# Shaping a nanobody against a bacterial DUF4180 protein

The target is a bacterial DUF4180 domain-containing protein.

Target sequence: MPDHPAPATPMPGVLLCEADGPPVRTERDALDLIGDAWYHRAHFVAIPAGRLHEDFWRLSTRVAGEIIQKFANYRIKVAVIGDISEYVASSGALRDWVREANRGDELWFLPDLEALRARLTDEPAATNL

Starting nanobody, numbered sequentially along the chain: EVQVVESGGGLVQPGGSLRLSCAASGFISSFSSVLLGWYRQAPGNQHERVAIIFSDGDTYYPDSVKGRFTISRDNAKNTGYLQMNSLKSEDTAVYYCATGERLSEREAGIYWGQGTQVTVSS

Folding the sequences together gives this model.
Amino acid sequence: MPDHPAPATPMPGVLLCEADGPPVRTERDALDLIGDAWYHRAHFVAIPAGRLHEDFWRLSTRVAGEIIQKFANYRIKVAVIGDISEYVASSGALRDWVREANRGDELWFLPDLEALRARLTDEPAATNL
Amino acid sequence: EVQVVESGGGLVQPGGSLRLSCAASGFISSFSSVLLGWYRQAPGNQHERVAIIFSDGDTYYPDSVKGRFTISRDNAKNTGYLQMNSLKSEDTAVYYCATGERLSEREAGIYWGQGTQVTVSS
């Protein structure tokens, strides 16, 4: 049997993608991360915003839609982590999409990992200590 | 209980070919809905993913094997395959089959075989 236990993380079941990895632009890049998620028994993938290719942020390229749909097909949720304020300031369509995504539970755009941790622990359950 | 068994390893000369098989059973969902991957580990190295085939038929290969290895599946036989062509000495490793299925929203199952040795030596 392979000797590769799940990595120790502050958020169980979440794959934390490295900030300095290759750009994520294509469905092939998404499939690579989906494979890593399964290898590490993750149901959630946290992707640093800087790893997403510039085409991701321009919705007309369809890059964002194709990538996110591939993760959804394999029921892996995604959190994009980092400051995206310049992107959303320059595109109303992107701002609207980010707002709508954040209302759901499949794709979140969050400023940092602490925000992700808070969101994953279900704020009502956390307040019922 | 999920069981995964690899076969087809052996000794081949550089430039040769092998076909590995992965027989899988015991999934909660059907075999056609799981992903299937091949990993390898040479002594002193970490595991390397060499192929994945997803339930919709998409495949992924790292550059180290792209164009030489082909993953496939036969859902009627609950079996996956790895065709390895143009083998090189650096392909020498124990090859593991892994399958994954979703158990719940927060839980995924991944199941490994015991491995099959592939040795490429002149």

Every structure and outcome here comes from computational prediction, and none from experiment.

## CDR2 and CDR3

What does F54M/R106N, a mutation in each loop, do to the starting design? Predicted affinity falls sharply. M54 still meets target L31, I34 and Y74, while N106 loses the arginine's contact and backbone hydrogen bond with target H43. Either that loss or the missing aromatic ring could be responsible.

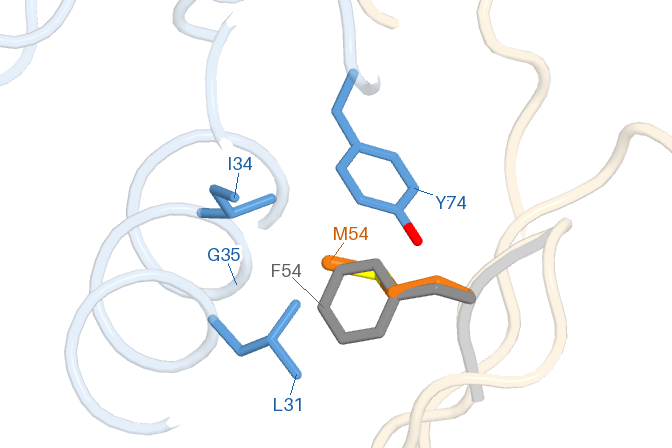
F54M is shown with target L31, I34 and Y74, the old side chain gray, the new one orange and target residues blue. These views use one predicted model apiece and draw its polar contacts as dashes; the description keeps to bonds found in a majority of the models.

Does removing a CDR2 charge with D58N matter? It is predicted to be neutral, so the start remains the running best. The aspartate touches target L31 and forms a salt bridge with K70, whereas the asparagine hydrogen-bonds to target Y74, perhaps an even trade.

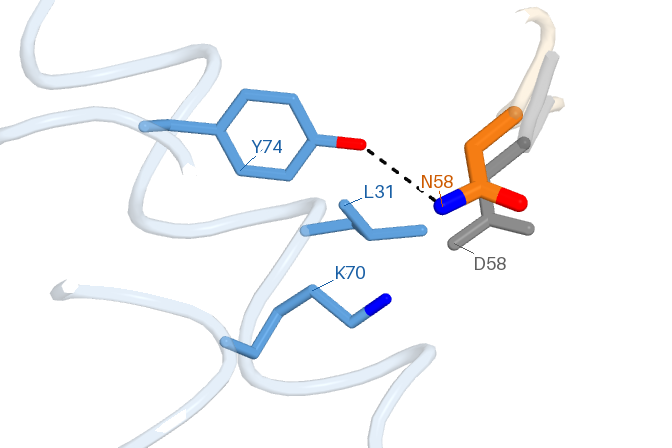
D58N appears beside target L31, K70 and Y74.

What happens when G100A/E105W enlarges two CDR3 residues? Predicted affinity rises, and this becomes the running best. A100 rests against target W38 and Y39, and W105 against target H43 and K77, where the old residues made little contact. Fuller packing probably helps, though this step cannot divide the credit.

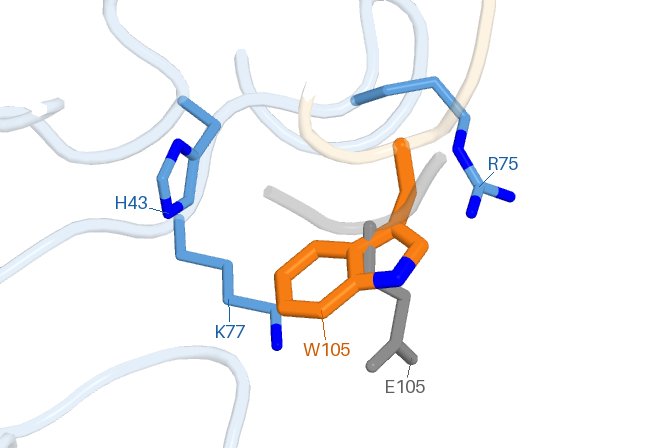
E105W is drawn with target H43, R75 and K77.

How does the new running best respond to I52T/R102V, in CDR2 and CDR3? Predicted affinity is far lower. Beforehand, I52 lies against target Y39 and R102 against target W38. The variant cannot be placed reliably on the target, so lost packing on these rings is only a possible explanation.

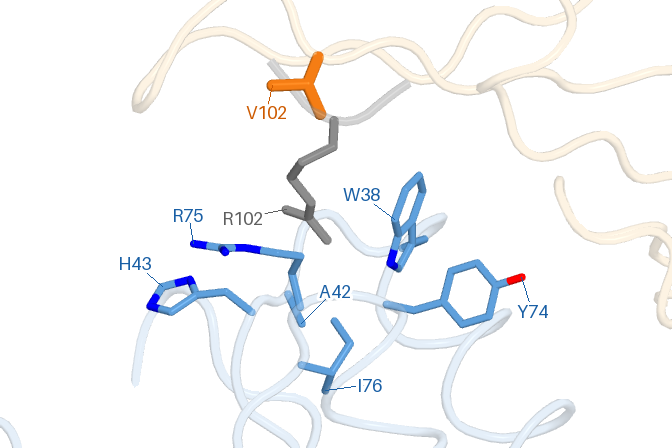
R102V, laid onto the earlier design's pose, is shown near target W38, Y74 and R75.

## CDR3 along target residues 38 to 43

Is there room for a bigger side chain with A108I? The modelled interaction gets stronger, and the mutation is kept. Alanine only grazes target R41, but isoleucine reaches target W38, whose broad ring suits a hydrophobic partner. Binder R102 also gains hydrogen bonds to the backbone of target Y74 and R75, suggesting that the loop settles more closely.

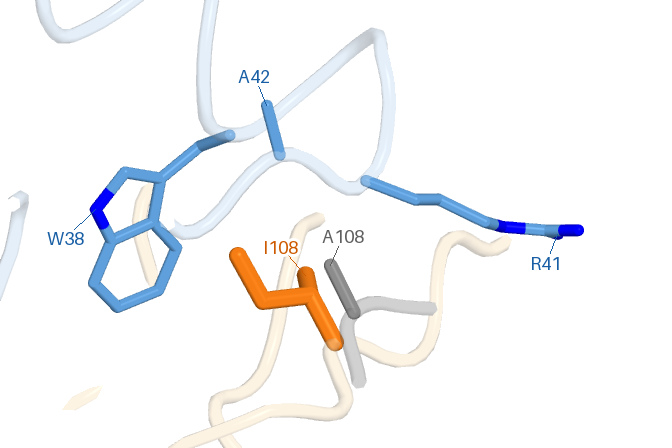
A108I sits beside target W38, R41 and A42.

And trimming a nearby residue with I110V? Predicted affinity is higher, so V110 joins the running best. Both side chains contact target Y39 and R41, leaving no clear local explanation. Elsewhere, binder F54 gains contact with target G35 and binder R106 a backbone hydrogen bond to target H43, while binder D56 loses its hydrogen bond to target Y74.

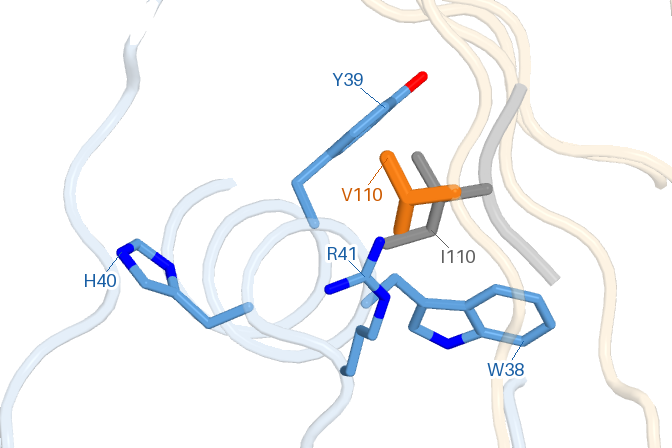
I110V is shown with target W38, Y39 and R41.

What does R102T do on its own? Predicted affinity falls steeply. The arginine lies along target W38 and R75 and hydrogen-bonds to the backbone of Y74 and R75, whereas threonine hardly reaches this surface. Those interactions apparently outweigh any repulsion between the two arginines.

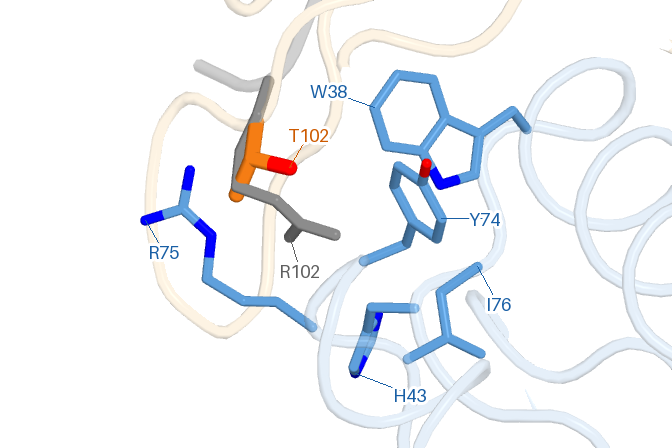
R102T appears among target W38, Y74 and R75.

Would an amide, R102N, behave differently? It too is predicted to be strongly deleterious, and R102 stays. Asparagine touches target W38 but makes none of the arginine's hydrogen bonds. Both replacements also cost the backbone hydrogen bonds from binder L35 and G37 to target Y39. The position seems to need reach as well as polarity.

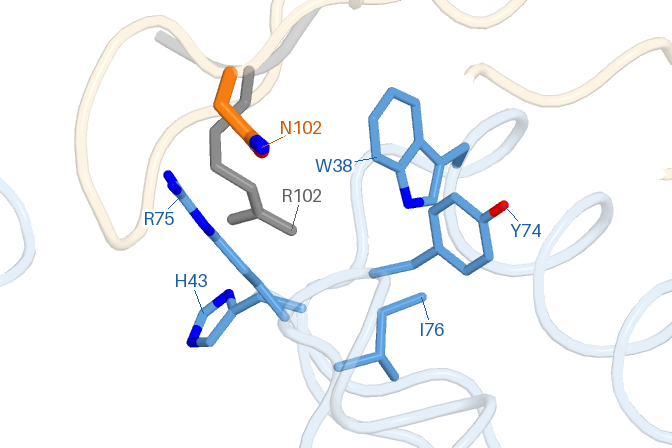
R102N is drawn with target W38, Y74 and R75.

What follows when W105Q exchanges a large ring for a polar chain? Predicted affinity is about the same, and W105 is retained. Its contacts with target H43, K77 and N128 give way to one with target L129. The tryptophan's packing therefore looks dispensable, and the earlier paired gain may owe more to A100 or to removing the glutamate.

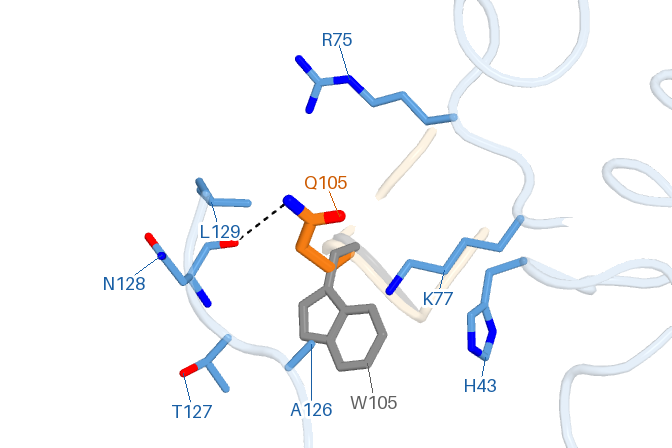
W105Q is shown near target H43, K77, N128 and L129.

How does A98D fare at the base of CDR3? It is inferior to the running best by the score. Like alanine, aspartate contacts target Y39 and bonds to it through the backbone. However, that tyrosine loses its hydrogen bond with binder L35 and its contact with the binder's own Y39. A charge is plausibly costly in this closely packed spot.

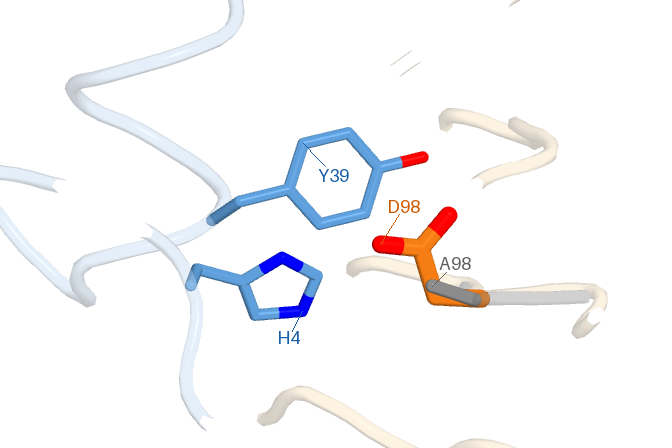
A98D appears with target H4 and Y39.

## The CDR2 hairpin and the base and tip of CDR3

What comes of F54T/T59I in CDR2? The modelled interaction gets much weaker. In the running best, F54 spans target L31, I34, G35 and Y74, while T59 only brushes target L31. The variant has no dependable predicted placement. A small polar threonine probably covers this hydrophobic patch poorly, although T59I may contribute.

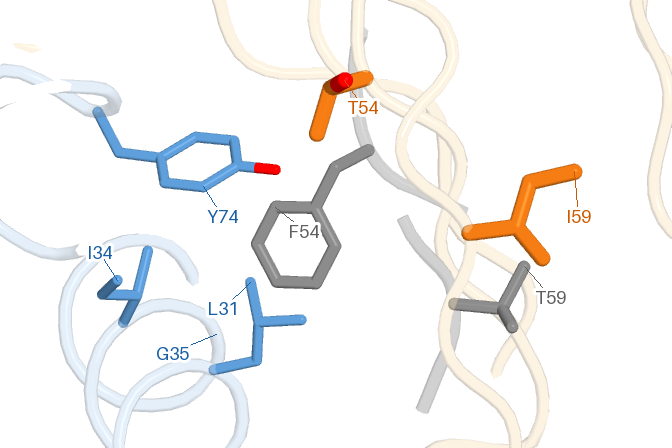
F54T/T59I is shown with target L31, I34, G35 and Y74.

Does a positive charge at the CDR3 tip, W105R, change things? Predicted affinity holds roughly level, and the running best stands. Arginine only skims target H43, R75 and L129, giving up the tryptophan's closer contacts. As with glutamine, this suggests a tolerant position at the rim.

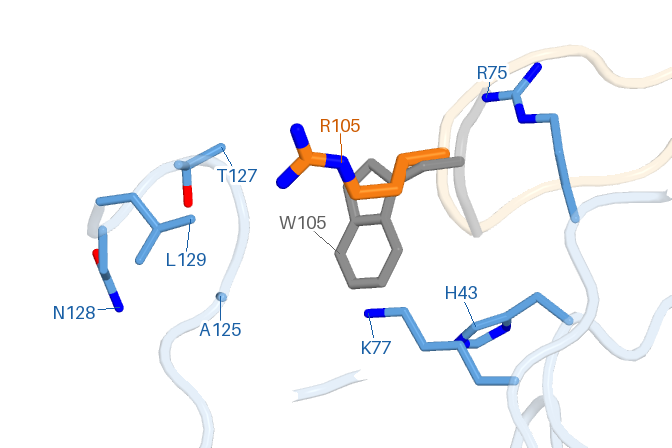
W105R is drawn near target H43, R75, K77 and L129.

What about adding hydrophobic bulk at the CDR3 base with T99L? This step is predicted to be neutral and is not carried forward. Threonine and leucine alike make only glancing contact with target Y39, so the extra bulk seems to find no partner.

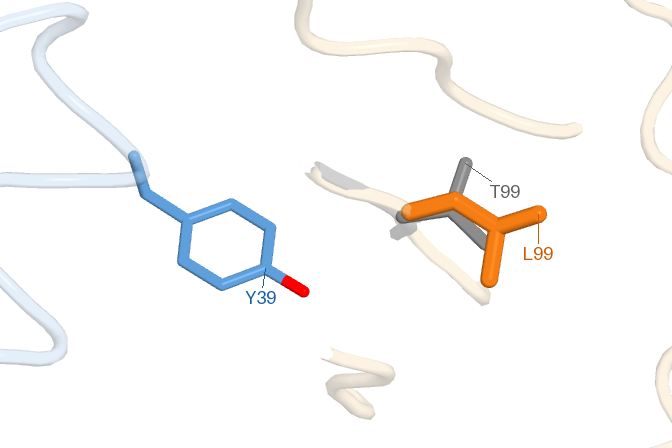
T99L is shown beside target Y39.

And if T99G removes that side chain altogether? The modelled interaction is essentially unchanged, and T99 stays. Glycine also just grazes target Y39, supporting the idea that this side chain contributes little to the interface.

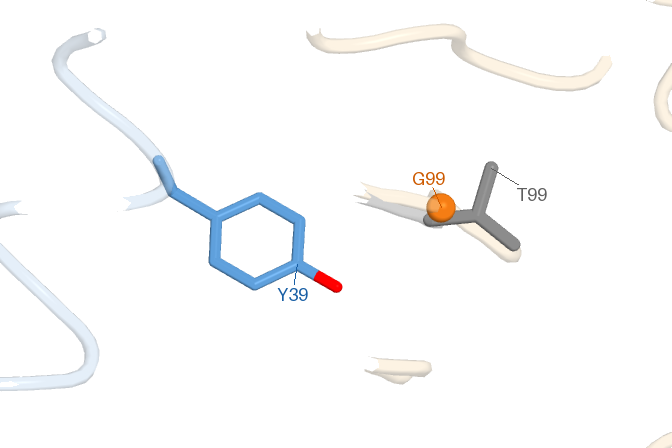
T99G is shown beside target Y39.

How does CDR2 take F54I/S55R? Predicted affinity is much lower. I54 keeps contact with target Y74 but loses L31, I34 and G35. R55 makes a backbone hydrogen bond to target Y74, which serine scarcely touched. Every variant replacing F54 fares badly, hinting that its flat ring matters, but each carries a second mutation.

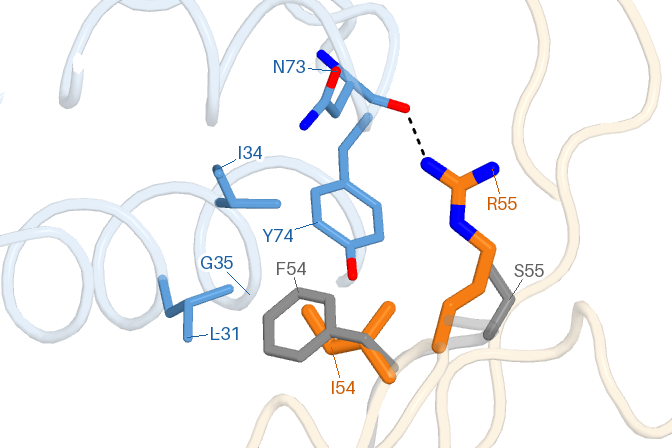
F54I/S55R appears with target L31, I34, G35 and Y74.

## The whole interface

The best design overall carries G100A/E105W/A108I/I110V, and its predicted affinity is far higher than that of the start.

Its sequence: EVQVVESGGGLVQPGGSLRLSCAASGFISSFSSVLLGWYRQAPGNQHERVAIIFSDGDTYYPDSVKGRFTISRDNAKNTGYLQMNSLKSEDTAVYYCATAERLSWREIGVYWGQGTQVTVSS

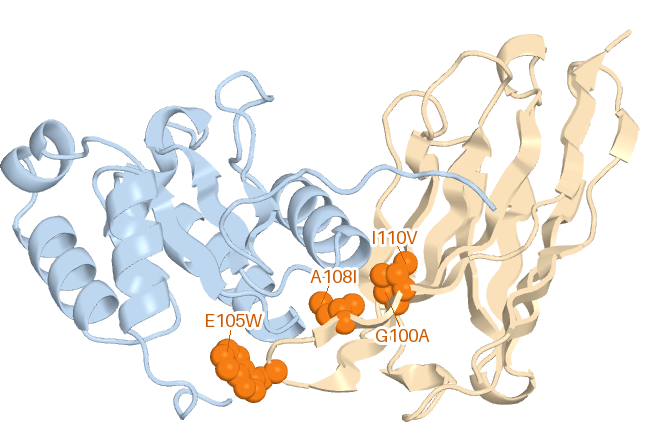
The whole complex shows the target in pale blue and the binder in pale orange, with side chains that differ from the start as orange spheres.

What does this target want from a binder? The predictions favor nonpolar packing around target W38 and Y39, with alanine at binder positions 98 and 100, isoleucine at 108 and valine at 110, alongside L35 and I52. They favor a long arginine at 102 that reaches the backbone of target Y74 and R75, and probably an aromatic ring at 54 over target L31, I34 and Y74. Framework R49 forms salt bridges with target D32 and D36, and framework D63 with target R28, though no step tests them.

Binder positions 58, 99 and 105 tolerate the alternatives tried individually. The predictions argue against shortening R102, putting a negative charge at 98 and, less certainly, replacing F54.